# Nanobody recognition of a helix-turn-helix regulator

The target is a helix-turn-helix transcriptional regulator from Bacillales: MNEMSEKIRIALIKKGMTLTQLAEKMGVSQPNLSKKLKRNNFNEEELRRIAKLLDMKYEAYFVMGDGTKI

The starting binder is a nanobody of 126 residues: QVQLVESGGGLVQAGDSLRLSCAASGRTFSSYYMGWFRQALGKEREFVAVISRRNSFTYYTDSVKGRFTISRDNAKNTVYLQMNSLKPEDTAVYYCARLNEDDFDGILQAGGYDYWGQGTQVTVSS

Predicted starting complex, target first:
Amino acid sequence: MNEMSEKIRIALIKKGMTLTQLAEKMGVSQPNLSKKLKRNNFNEEELRRIAKLLDMKYEAYFVMGDGTKI
Amino acid sequence: QVQLVESGGGLVQAGDSLRLSCAASGRTFSSYYMGWFRQALGKEREFVAVISRRNSFTYYTDSVKGRFTISRDNAKNTVYLQMNSLKPEDTAVYYCARLNEDDFDGILQAGGYDYWGQGTQVTVSS
């Protein structure tokens, strides 16, 4: 299972954006973003913002036993 | 304290295949991105391929896409580079390297890697 930090790393490579560029767009220092990435310490607000900055969609849902998503 | 040892190089003809192996020492191999670089005579060491921690993502320099495949076996602490349809311009010393986890911006550059093997020579004759 890929943790969310790994998904962010992969997205950066695929989008041709550096961690430094993402940090700049987020208004944080690169060391602080790198630390959060290493610790996988992102809340949902941060993930939605990262997705927007990468021109990607962030989706999250719970899946019930019958397959229904909420 | 990490050692990387490449093997599998040799002299081959254009169109041939080779498989390189990189055996890693150390108990945290599975926690790191691993890369292959190459250095032709008189040139700088250049990025070839990188693989994520669990074989979930690979990325290649344009000149090898479709011909080279990077893979890893975390149980054996080994990373591989399968090189198909070799060309004379692939002639180089090939190096295995471990990405510095604190320098992800350097993932496509030699400067981002903190441990290196000694290299294995690949020579492709026309």

No experiment lies behind this account: all structures and effects on binding are computed. Numbering runs sequentially along each chain, without an antibody scheme.

The site centers on a target helix bearing Glu6, Arg9, Ile10, Leu12, Ile13 and Lys14. The binder meets it with Tyr33 from CDR1, Phe57 and Tyr59 from CDR2, and Phe104 and Ile107 from CDR3. Two CDR3 aspartates reach beyond it, Asp105 to target residues Thr18 through Thr20 and Asp102 to Lys38.

Each step modifies the baseline, the best design so far. Substitutions are always in the binder, and the partners they contact belong to the target.

## Phe104 to Met

Phe104 rests against Arg9, Leu12 and Ile13. With methionine in its place, the design ranks lower. No reliable binding pose emerges, suggesting that a flexible hydrophobic chain cannot stand in for the flat ring.

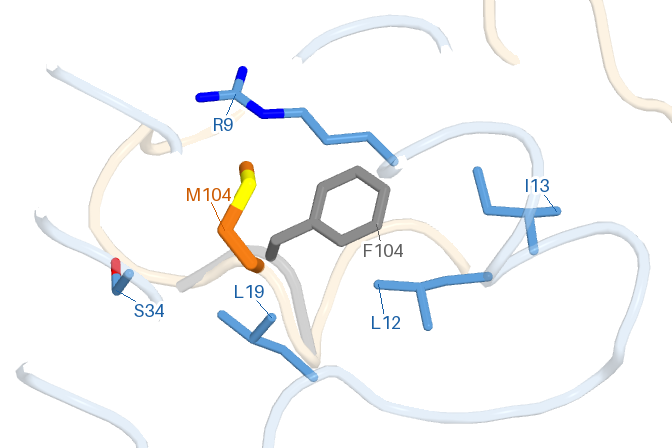
Phe104 to Met near Arg9, Leu12 and Ile13, with the old side chain gray, the new one orange and target residues blue. In every panel, a dashed line is a polar contact in that particular model; a bond that most other predictions lack is treated as absent in the text.

## Asp102 to Gln and Asp105 to Thr

Asp102 forms a salt bridge with Lys38. Asp105 touches Thr18 and Leu19, and hydrogen-bonds to the Leu19 and Thr20 backbone and the Thr20 side chain. Replacing both is predicted to be very harmful. The complex has no dependable pose, and either lost carboxylate could be responsible.

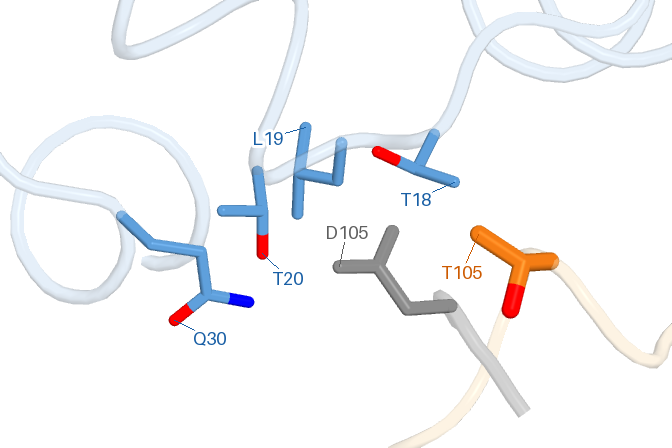
Asp105 to Thr beside Thr18, Leu19 and Thr20.

## Tyr33 to Trp

Tyr33 hydrogen-bonds to Glu6 and lies against Glu6 and Arg9. The modelled interface improves greatly with tryptophan, which joins the baseline. The indole keeps those contacts and also reaches Ile10 and Ile13, probably burying more of the helix's nonpolar face.

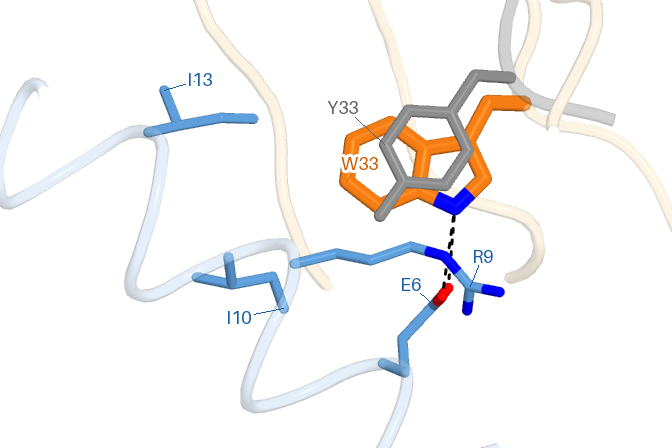
Tyr33 to Trp with Glu6, Arg9, Ile10 and Ile13.

## Phe104 to Gln

Glutamine replaces the ring that covers Arg9, Leu12 and Ile13. The predicted effect is strongly negative. Gln104 touches only Leu19, and binder Asp105 slips off Thr18. A polar amide seems poorly suited to this largely hydrocarbon surface.

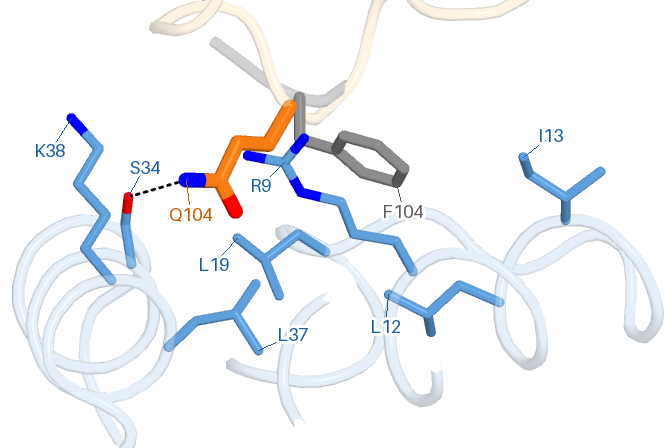
Phe104 to Gln amid Arg9, Leu12, Ile13 and Leu19.

## Arg53 to Leu and Phe104 to Leu

In the baseline, Arg53 pairs with Glu6 but sits near the like-charged Arg9, while Phe104 contacts Arg9, Leu12 and Ile13. The double leucine variant is expected to be a much weaker binder.

Leu53 touches Glu6, with a backbone hydrogen bond in place of the salt bridge. Leu104 meets Arg9 and Leu19 but leaves Leu12 and Ile13. The earlier steps make the missing ring a likely cause, though the two effects cannot be separated.

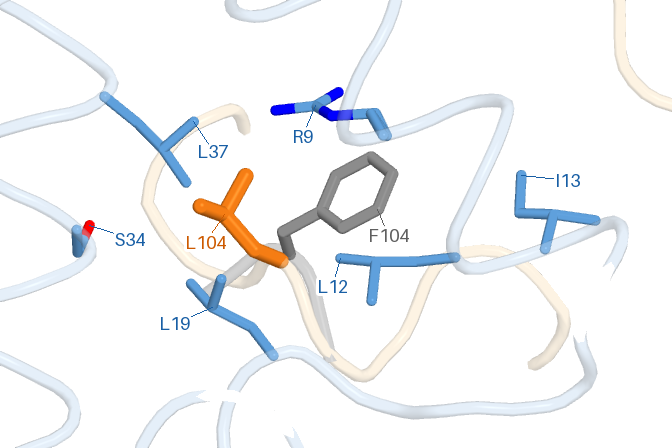
Phe104 to Leu near Arg9, Leu12, Ile13 and Leu19.

## Asp105 to Asn

Asp105 hydrogen-bonds to Leu19 and Thr20, and asparagine offers nearly the same shape without the charge. The design ranks far lower, with no convincing pose. Backbone NH groups and a threonine hydroxyl make a good nest for a carboxylate, which a neutral amide probably fills less well.

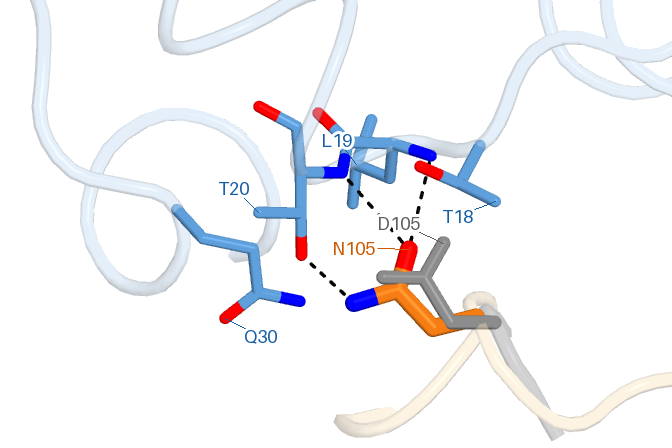
Asp105 to Asn beside Thr18, Leu19 and Thr20.

## Ser52 to His and Phe104 to Leu

Ser52 only grazes Glu6, whereas Phe104 leans on Arg9, Leu12 and Ile13. With both substitutions, the modelled interface deteriorates sharply.

His52 hydrogen-bonds to Glu6, but the binder shifts, and Leu104 lies among Arg9, Leu19, Ser34 and Leu37. Leaving Leu12 and Ile13 may again be costly, although the bulkier histidine could contribute.

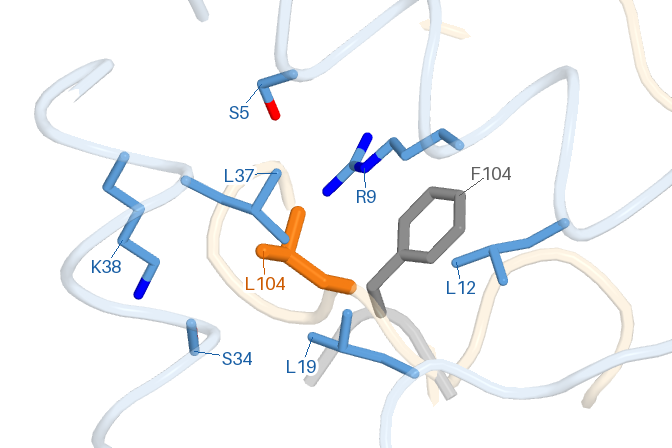
Phe104 to Leu with Arg9, Leu12, Leu19, Ser34 and Leu37.

## Arg54 to Ser and Asn55 to Leu

Arg54 touches Met1, and Asn55 has no consistent partner. The pair of substitutions is predicted to be helpful and is carried forward.

Ser54 hydrogen-bonds to Glu6 through both backbone and side chain, while Leu55 settles against Glu6, Lys7 and Ile10. Either the polar bonds or the added nonpolar cover could explain the gain.

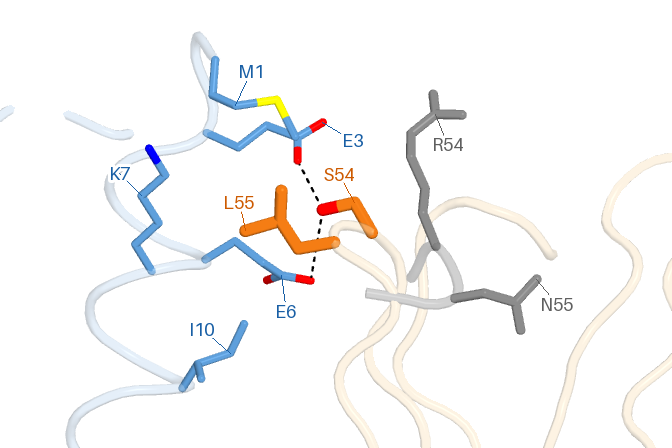
Arg54 to Ser and Asn55 to Leu near Met1, Glu6, Lys7 and Ile10, with the old binder laid onto the new pose.

## Arg53 to Pro

Arg53 holds Glu6 by a salt bridge and a backbone hydrogen bond, still close to Arg9. The proline variant ranks higher and becomes the baseline.

Pro53 simply rests against Glu6. Binder Ser52 and the Leu55 backbone now hydrogen-bond to that glutamate, while Trp33 lets go of it. Proline may stiffen CDR2 in a useful shape, and it removes the likely repulsion from Arg9.

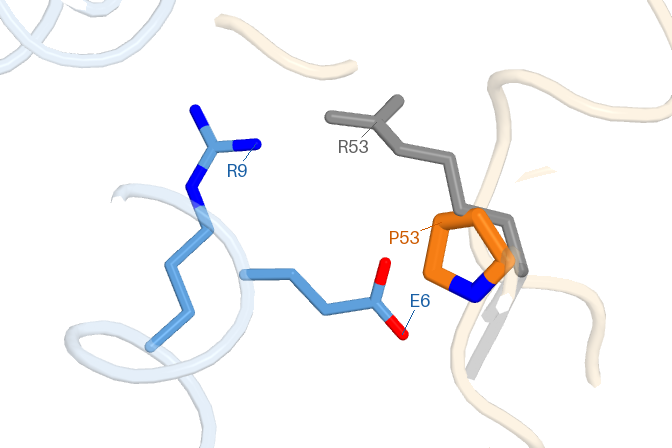
Arg53 to Pro beside Glu6 and Arg9.

## Tyr59 to Ile and Phe104 to Lys

Both aromatic residues touch Ile13, and Phe104 also covers Arg9 and Leu12. Together these substitutions have a large negative predicted effect.

Ile59 keeps its contact with Ile13, but Lys104 merely brushes Leu19 and Gln30, and binder Asp105 loses its bonds to Thr20. A positive charge introduced near Arg9 is the likelier culprit, though it is not tested alone.

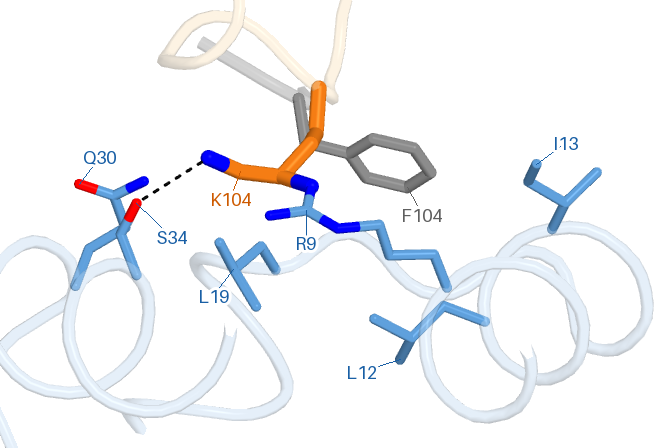
Phe104 to Lys with Arg9, Leu12, Ile13, Leu19 and Gln30.

## Asp105 to Trp

A large indole replaces the carboxylate held by Thr18, Leu19 and Thr20. A far weaker binder is expected. Trp105 finds no lasting partner, and neighboring Phe104 loses Leu12 and Ile13. The aspartate's hydrogen bonds apparently help seat that ring too.

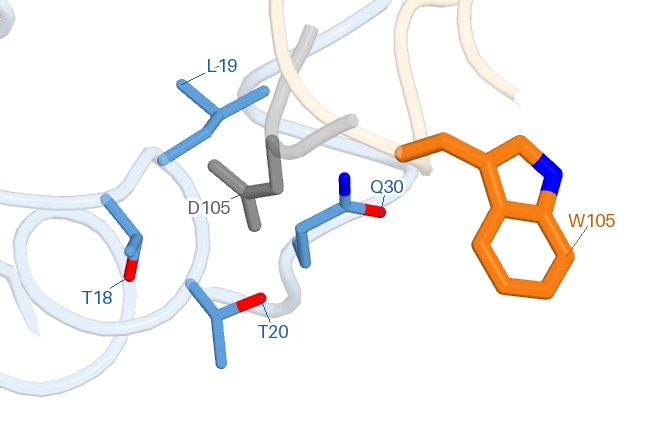
Asp105 to Trp near Thr18, Leu19 and Thr20.

## Glu101 to Asp

Glu101 lies against Lys38 in the baseline and forms a salt bridge with it. Shortening it is predicted to be harmless but brings no clear gain, so glutamate stays. Asp101 still touches Lys38 and now makes a salt bridge and a backbone hydrogen bond with Arg9. One ion pair seems to compensate for the other.

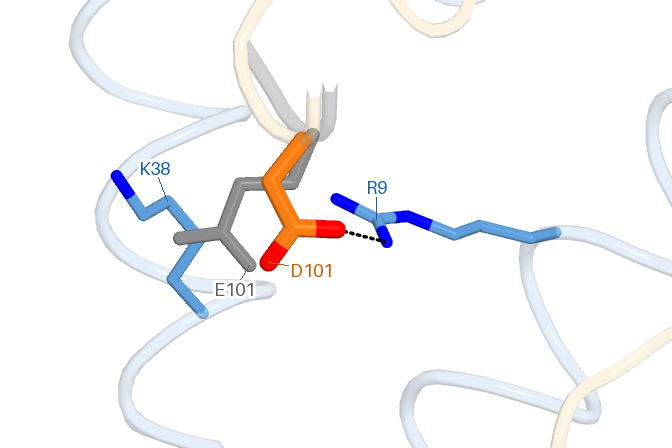
Glu101 to Asp with Arg9 and Lys38.

## Ser52 to Asn and Phe104 to Tyr

Ser52 now hydrogen-bonds to Glu6, and Phe104 remains on Arg9, Leu12 and Ile13. The combination ranks much lower.

Asn52 keeps the bond, but binder Pro53 loses its contact with Glu6 and Leu55 its backbone bond there. Tyr104 trades Leu12 and Ile13 for Leu19 and Leu37. Either enlarged side chain may upset a close fit.

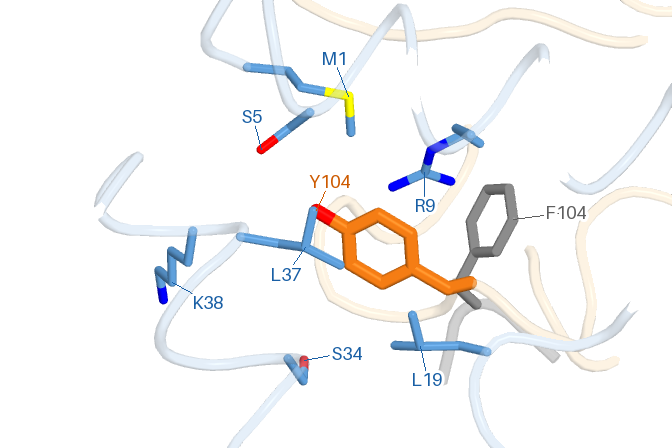
Phe104 to Tyr near Arg9, Leu19 and Leu37.

## Trp33 to Tyr

Trp33 spans Arg9, Ile10 and Ile13, and this step restores the starting residue alongside the altered CDR2. The modelled interface deteriorates markedly. Tyr33 hydrogen-bonds to Glu6 but gives up the indole's contacts, while binder Ser52 and the Ser54 backbone lose their bonds to Glu6. The tyrosine probably competes with CDR2 while covering less of the helix.

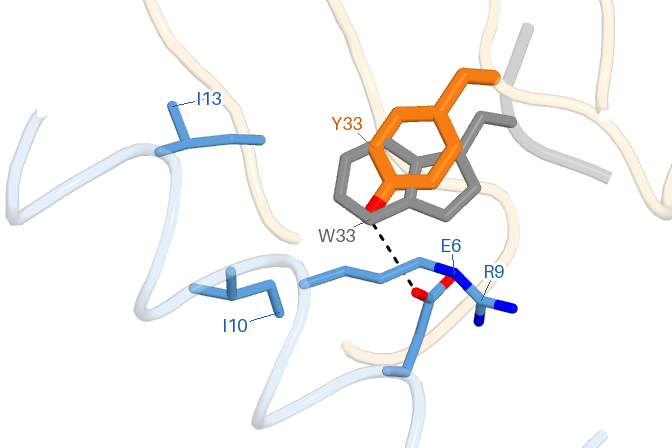
Trp33 to Tyr with Glu6, Arg9, Ile10 and Ile13.

## Pro53 to Ala and Ile107 to Gly

Pro53 sits against Glu6, and Ile107 makes only glancing contact with Ile13. Trimming both is predicted to do substantial harm.

Ala53 gains a backbone bond to Glu6, but binder Ser52 and Leu55 lose theirs, and Gly107 has no stable contact. Both substitutions could loosen their loops, and their shares are unknown.

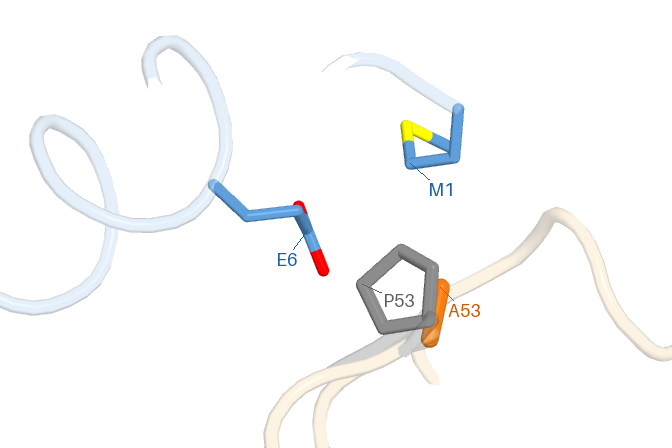
Pro53 to Ala near Met1 and Glu6.

## Trp33 to Val

Valine replaces the indole lying across Arg9, Ile10 and Ile13. The design falls far below the baseline in rank and yields no trustworthy pose. Although hydrophobic, valine is presumably too short to reach this surface.

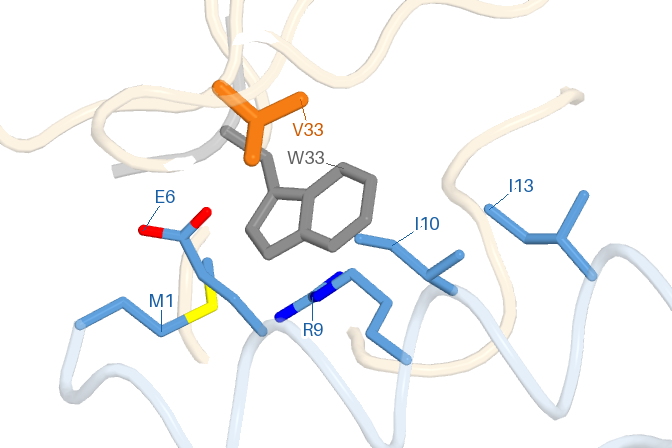
Trp33 to Val near Glu6, Arg9, Ile10 and Ile13.

## Ser31 to Glu

Ser31, in CDR1, has no regular contact with the target. The predicted effect of glutamate is neutral, and serine is retained. Glu31 also finds no partner, so its charge probably lies too far away to matter.

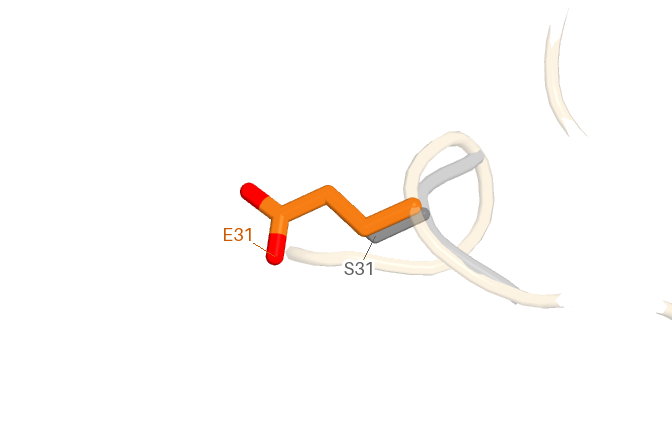
Ser31 to Glu, with no target residue close enough to draw.

## Asp105 to Gln and Ile107 to Val

Asp105 is hydrogen-bonded to Leu19 and Thr20, while Ile107 skims Ile13. This variant is expected to bind much more weakly.

Val107 does contact Ile13, but Gln105 only grazes Gln30, and binder Phe104 loses Ile13. The other substitutions at 105 point to the missing aspartate, without clearing valine.

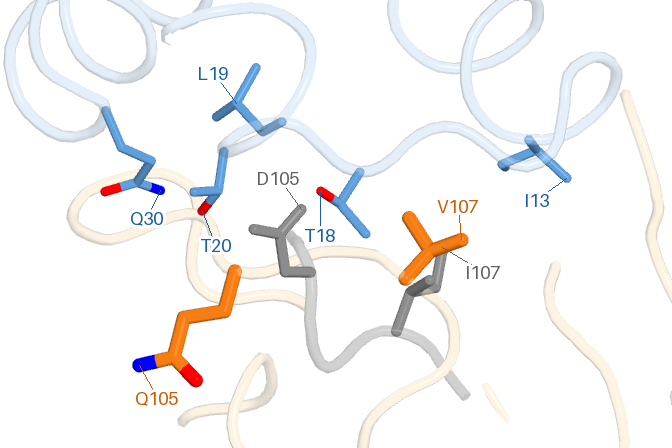
Asp105 to Gln and Ile107 to Val with Ile13, Thr18, Leu19, Thr20 and Gln30.

## Ser52 to Arg

Ser52 touches Glu6 and hydrogen-bonds to it. With arginine here, the modelled interface deteriorates severely. Arg52 forms a salt bridge with Glu6 and reaches Ile10, but binder Pro53 loses its contact with Glu6 and Ser54 its hydrogen bonds. The long side chain appears to displace an arrangement worth more than the new ion pair.

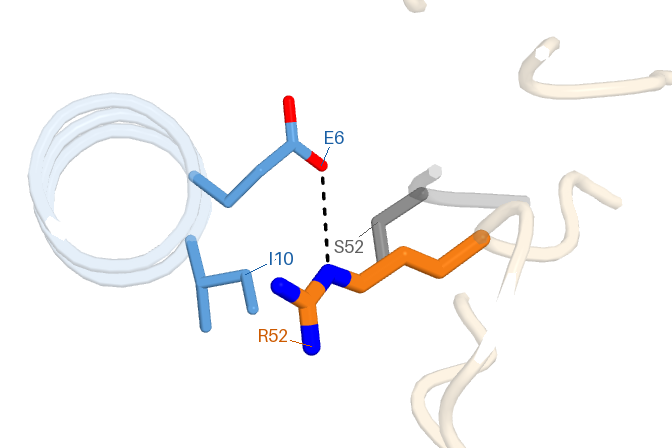
Ser52 to Arg beside Glu6 and Ile10.

## The resulting design

The best design carries Tyr33 to Trp, Arg53 to Pro, Arg54 to Ser and Asn55 to Leu. It ranks far higher than the start, and its interface is predicted with confidence.

Its sequence is: QVQLVESGGGLVQAGDSLRLSCAASGRTFSSYWMGWFRQALGKEREFVAVISPSLSFTYYTDSVKGRFTISRDNAKNTVYLQMNSLKPEDTAVYYCARLNEDDFDGILQAGGYDYWGQGTQVTVSS

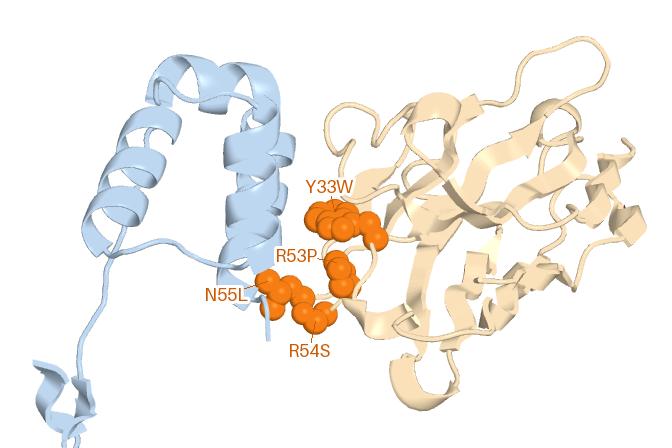
The final complex, with the target pale blue, the binder pale orange and side chains that differ from the start as orange spheres.

## What the target asks of a binder

The predictions favor broad aromatic cover of the target helix from Arg9 to Ile13. Tryptophan suits binder position 33 far better than tyrosine or valine. Every design lacking phenylalanine at 104 ranks lower, though only methionine and glutamine are tried alone. Phe57 and Tyr59 add to this cover, but their individual importance is untested.

Around target Glu6, the models prefer a compact CDR2, with hydrogen-bonding serines at 52 and 54, proline at 53 and a leucine at 55 that also reaches Lys7 and Ile10. The gains at 54 and 55 are known only as a pair. Arginine at 52 or 53 ranks lower despite its salt bridge.

The site at target Leu19 and Thr20 favors aspartate at binder position 105, where even asparagine is predicted to be very harmful. Acidic residues at 101 and 102 pair with target Lys38, and either acid serves at 101. Position 31, away from the interface, tolerates glutamate.

The changes to avoid, on these predictions, are shrinking the ring at 33, replacing Phe104 or Asp105, and crowding Glu6 with a long side chain at 52.